# Minibinder variants against a Bacillaceae polyketide cyclase

The target is a polyketide cyclase from Bacillaceae.

Target sequence: MSQIFTETVTINAPLEEVWNYFINLEENAPNWMKGIQEMEKETTGEIHQGTNYLFHARGKRHSSTVTEFVPKAKVTLTSVQGNFQADYTYSFSSENTDYTKLTLNASCDARGMSRVFSPVIKMAIKKSDRDQVNLFKEAFLNRDQVRT

Starting binder sequence: SSYKKLYKIIAEILKEVIALDKREKEAKAKGIELTEDQFLGPGYPLYLIEKIEKSIEKVLAEN

The two are predicted to dock like this:
């Protein structure tokens, strides 16, 4: 796995509130992942390591798996497509009782001849998702104003 | 050769990513809304990967 980017944001809210908003991916992910629709947990029950999510983007169905899960601290979402794997690791910590630090680390790996394309895939991921933590902060802080 | 064809595809993809990134930034500066296929949102890397895999298959089949 090679690192693509690391971005950090500070959110003026308690850790538990930020965490609970994040892990409710089915309801909230479309608010901060533009172009992602119909986010659906494949199985019933609480999110855990191994939970699989189905979603739509650009007219196609995709899946992402929770490959790491540390309650109130870390979630890794892993997508595998063809010879490529991308890991998005979200880390949460308290700076104090009123502020939460959220860090997103994106990394990827490629196999076989697809490795030749790794630089352009990494650039696409960086340009597509680097601002995601800022969008998450905005969505969270405006969460009570989201209609229907 | 196969590598020459792959490098041409890489160059074309690079141009596409740069053009979309530039278009998105210009649209934001002007307050213009873009449709899903006109920006580099989370679905774009997934789309690009599919395109790459198909391109590799075509190159291998030609040789």

All structures and outcomes here come from computation, so the rankings reflect predicted interfaces and not measured affinities.

(1) Y47F is predicted to bind about as well as the starting design. The tyrosine, in the binder's second helix, only grazes target R58, whereas phenylalanine rests against it. The hydroxyl appears dispensable, but removing it brings no clear gain, and the starting design remains the running best.

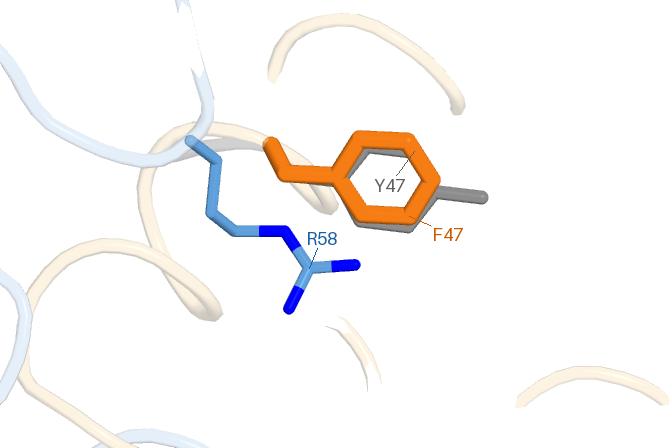
Y47F beside target R58, with the old side chain in gray, the new one in orange and the target residue in blue. Throughout, dashed lines are the polar contacts of just the one model drawn; the description keeps to bonds found in a majority of the models.

(2) E36D, in the loop between the binder's helices, is predicted to be tolerated. The shorter aspartate keeps a backbone hydrogen bond to target R58, but trades glutamate's packing and side-chain hydrogen bond there for a hydrogen bond to target Q37. The exchange seems even, and E36 stays.

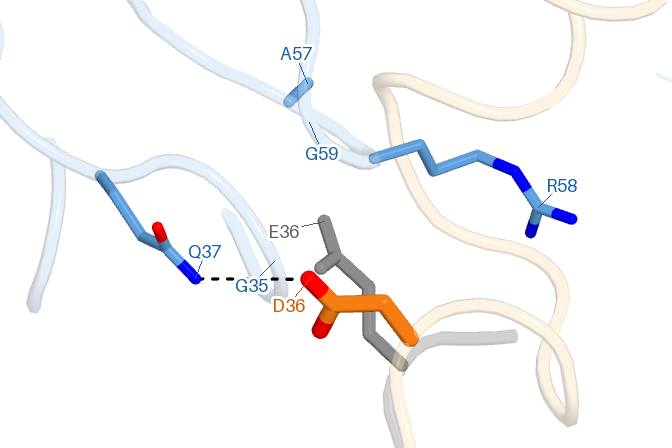
E36D with target G35, Q37, A57, R58 and G59.

(3) With the loop mutations F39R/L40K, computed binding goes down. Position 39 makes little contact before or after. Lysine at 40 still lies against target K127 but loses leucine's packing and backbone hydrogen bond with target S128, and binder L48 parts from target I121. Added positive charge may suit this lysine- and arginine-bearing surface poorly. Neither mutation is isolated, and both are dropped.

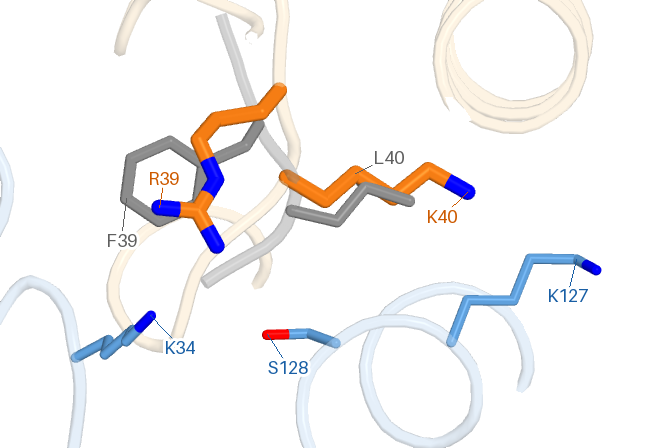
F39R/L40K with target K34, K127 and S128.

(4) I9V/E36D ranks level with the running best. In the first helix, valine reaches target F117 as isoleucine does. Aspartate keeps the backbone hydrogen bond to target R58 and, this time, the packing, while binder E53 loses a hydrogen bond to target N83. Both shorter side chains appear adequate, but neither is carried forward.

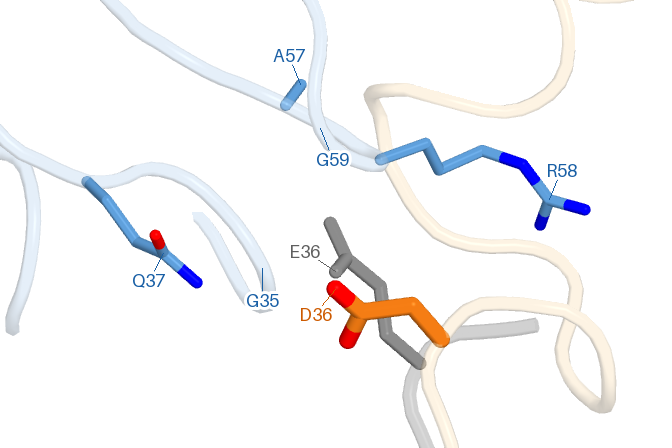
E36D, one mutation of the pair, with target G35, Q37, A57, R58 and G59.

(5) L14F is predicted to bind better. Leucine at this first-helix position meets only target M123, while phenylalanine also covers target P119 and V120. The broad ring probably buries more of the nonpolar face of that target helix. This variant becomes the running best.

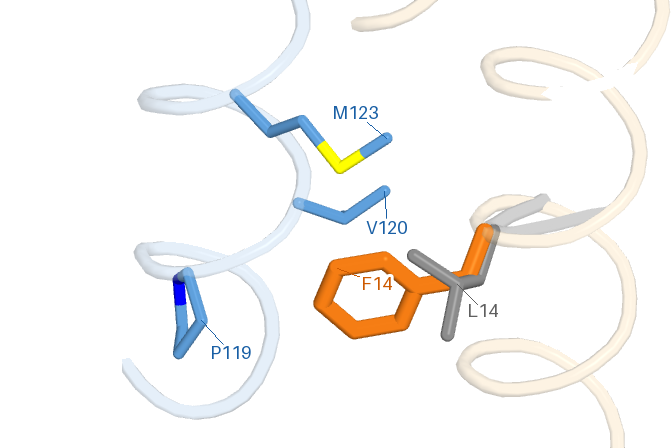
L14F with target P119, V120 and M123.

(6) F14I/L46I ranks lower and is set aside. Isoleucine at 14 retains target V120 and M123 but no longer reaches P119. In the second helix, isoleucine at 46 keeps leucine's contacts with target F55, H62 and Q81. Binder V17 gains a contact with target K127. Loss of the ring is a plausible cause of the decline, although the pair does not separate the two effects.

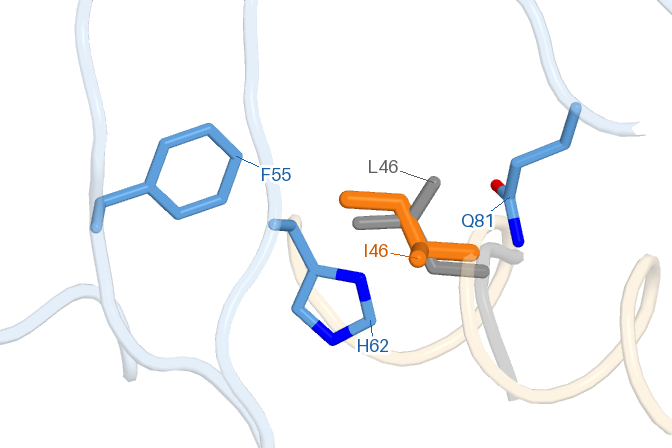
L46I with target F55, H62 and Q81.

(7) E36N leaves computed binding essentially unchanged and is not adopted. Glutamate lies along target R58 and hydrogen bonds to its backbone, whereas asparagine holds R58 only through its own backbone. A negative charge seems unnecessary at this loop position.

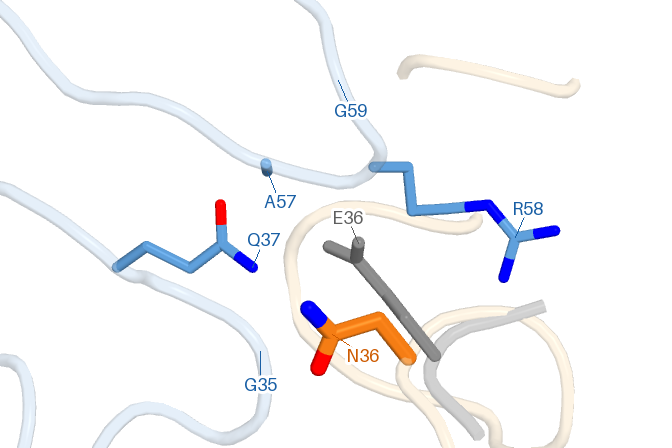
E36N with target G35, Q37, A57, R58 and G59.

(8) L46S is predicted to be damaging. Serine adds a hydrogen bond to target Q81 but gives up leucine's packing against target F55 and H62. Nearby contacts also shift, with binder E50 no longer resting on target K60. A small polar group apparently cannot replace nonpolar bulk against the two rings, so L46 stays.

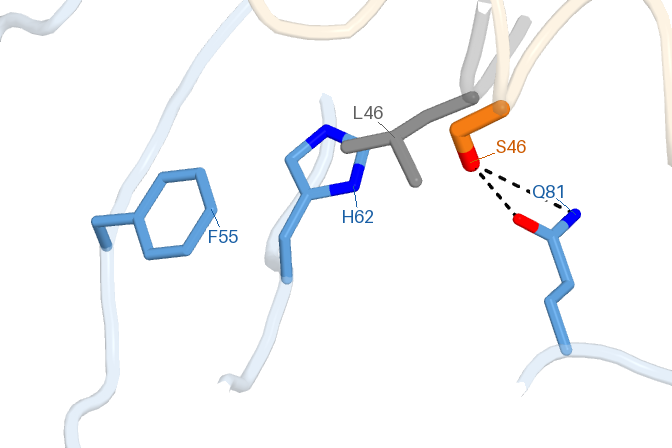
L46S with target F55, H62 and Q81.

(9) I18V/D21L, in the first helix, is predicted to bind far worse. Valine falls short of target M123, which isoleucine touches. Leucine remains against target K127 but cannot form aspartate's salt bridge, and binder F14 and V17 lose target P119 and A124, respectively. The missing charge pair and thinner packing may both contribute. Neither mutation is kept.

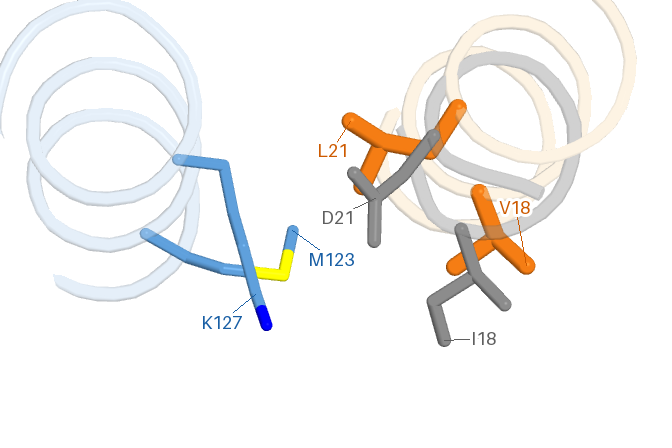
I18V/D21L with target M123 and K127.

(10) Computed binding drops sharply with L40N/I52Y, and the pair is discarded. Asparagine preserves the loop's contacts with target K127 and S128. In the second helix, I52 sits among target F84, F117 and I121, but tyrosine meets only F117, from which binder L6 and I9 separate. Tyrosine may be too large for this hydrophobic site, though a cost from the more polar residue at 40 cannot be excluded.

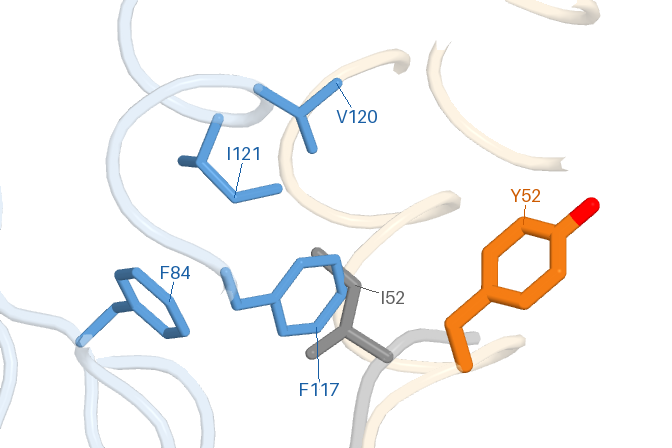
I52Y with target F84, F117, V120 and I121.

(11) F14M ranks lower than the running best. Methionine contacts target V120 and M123 but misses P119, as leucine and isoleucine do. This single mutation supports the inference that the ring helps by spanning all three residues, and F14 is retained.

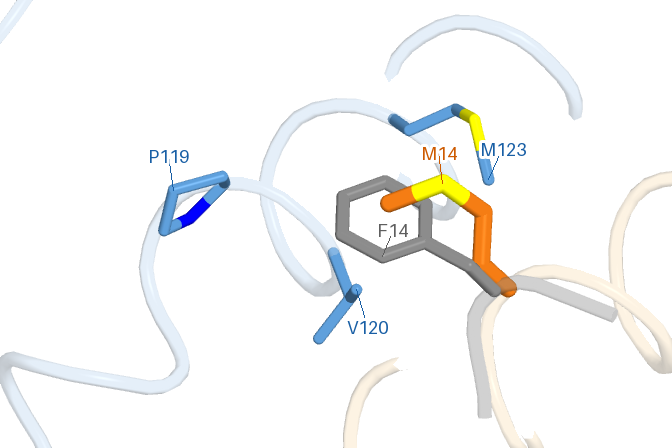
F14M with target P119, V120 and M123.

(12) I13F/I49A is predicted to be advantageous. In the first helix, phenylalanine presents a larger surface to the same target residues, F117 and V120. In the second, alanine keeps target Q81 and F84 but releases I121. Binder F39 and Y44 gain contacts with target R58, and binder E50 with target Q81, while binder L46 loses its hydrogen bond to Q81. Enlarging one side chain and trimming the other may let the helices settle more favorably, but neither can be credited alone. Both enter the running best.

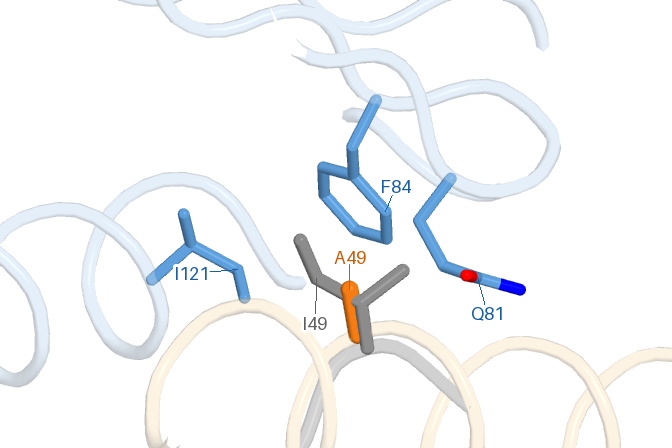
I49A with target Q81, F84 and I121.

(13) With I10Q, computed binding goes up. Isoleucine in the first helix lies against target V116 and F117. Glutamine keeps the F117 contact and hydrogen bonds to the V116 backbone, which suggests that a polar tip is useful beside this nonpolar patch. The mutation is carried forward.

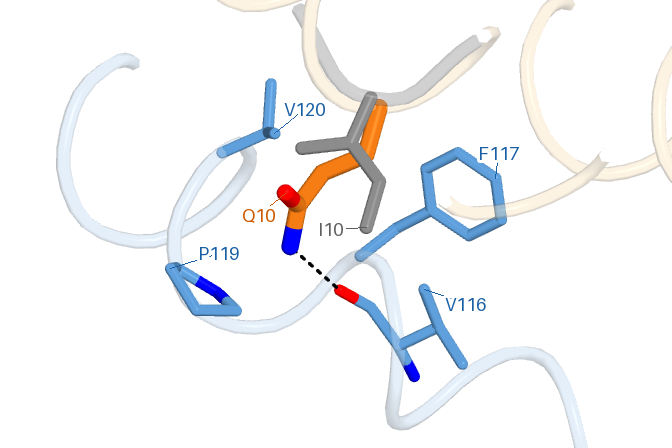
I10Q with target V116, F117, P119 and V120.

(14) I18L is predicted to be tolerated, with no clear gain. Both isomers reach target M123 from the first helix, so the position of the branch seems to matter little. The running best keeps I18.

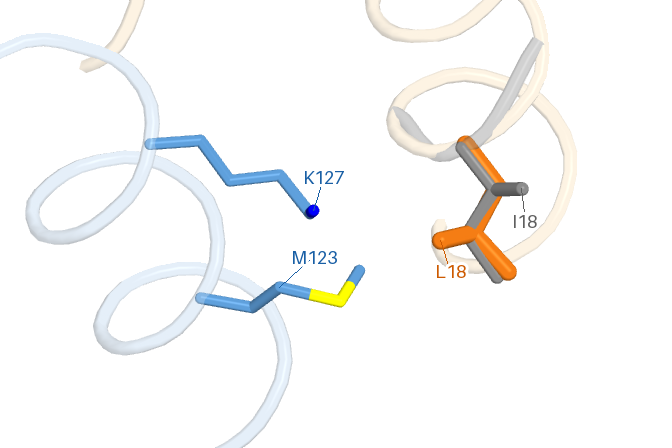
I18L with target M123 and K127.

(15) Y44F, in the second helix, ranks about the same and is not retained. Phenylalanine stays against target A124 but loses tyrosine's contact with target R58. That contact and the hydroxyl appear to contribute little.

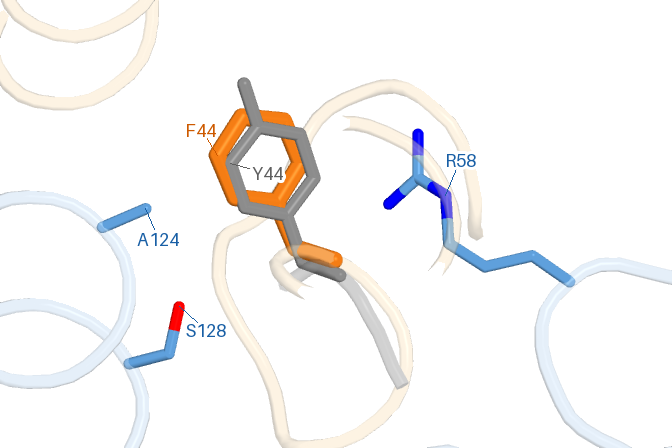
Y44F with target R58, A124 and S128.

(16) E36R makes no appreciable difference to predicted binding. Arginine loses glutamate's side-chain contacts with target R58 and G59 but keeps the backbone hydrogen bond to R58, and binder G41 gains one to target S128. Tolerance of acidic, neutral and basic residues suggests that the side chain at 36 matters little. The running best is unchanged.

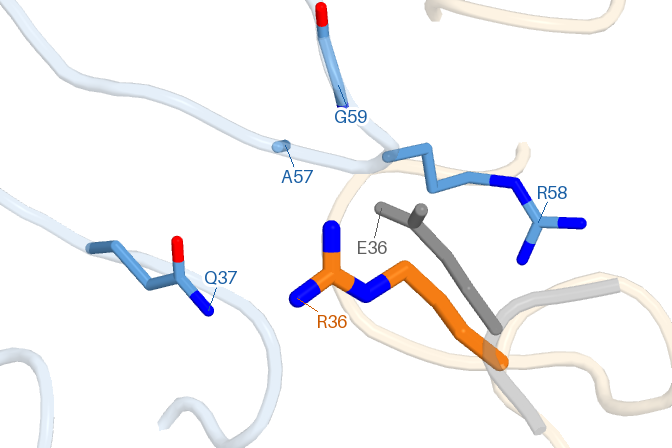
E36R with target Q37, A57, R58 and G59.

The best design overall comes from round 13 and carries I10Q/I13F/L14F/I49A. It is predicted to bind far better than the starting design, and its interface is modelled with confidence.

Final binder sequence: SSYKKLYKIQAEFFKEVIALDKREKEAKAKGIELTEDQFLGPGYPLYLAEKIEKSIEKVLAEN

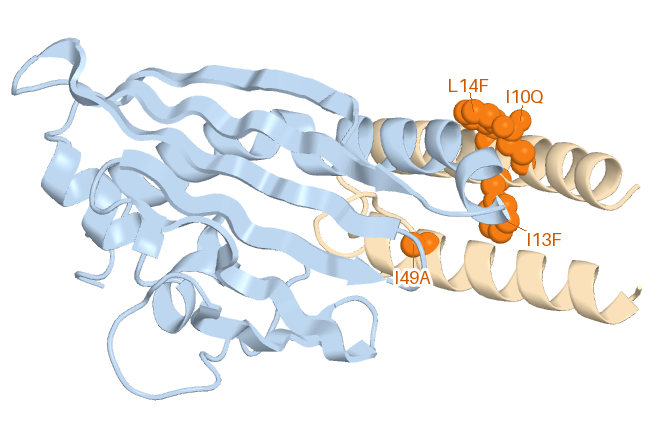
The final complex, with the target in pale blue, the binder in pale orange and the side chains that differ from the start as orange spheres.

The predictions favor a binder that covers the target's largely nonpolar helical surface from M113 to M123. On the binder's first helix, this means phenylalanine at 14 spanning target P119, V120 and M123, and glutamine at 10 bonding to the target backbone at V116. On the second, it means a nonpolar residue such as leucine at 46 against target F55 and H62. Phenylalanine at 13 and alanine at 49 are favored as a pair, and either isoleucine or leucine serves at 18.

Evidence from paired mutations also supports keeping binder D21 opposite target K127, L40 in the loop, and I52 among target F84, F117 and I121. The predictions disfavor the aliphatic residues and methionine tried at 14, serine at 46, and the combinations F39R/L40K, I18V/D21L and L40N/I52Y. They leave latitude in the side chain at binder position 36 and in the hydroxyls at 44 and 47.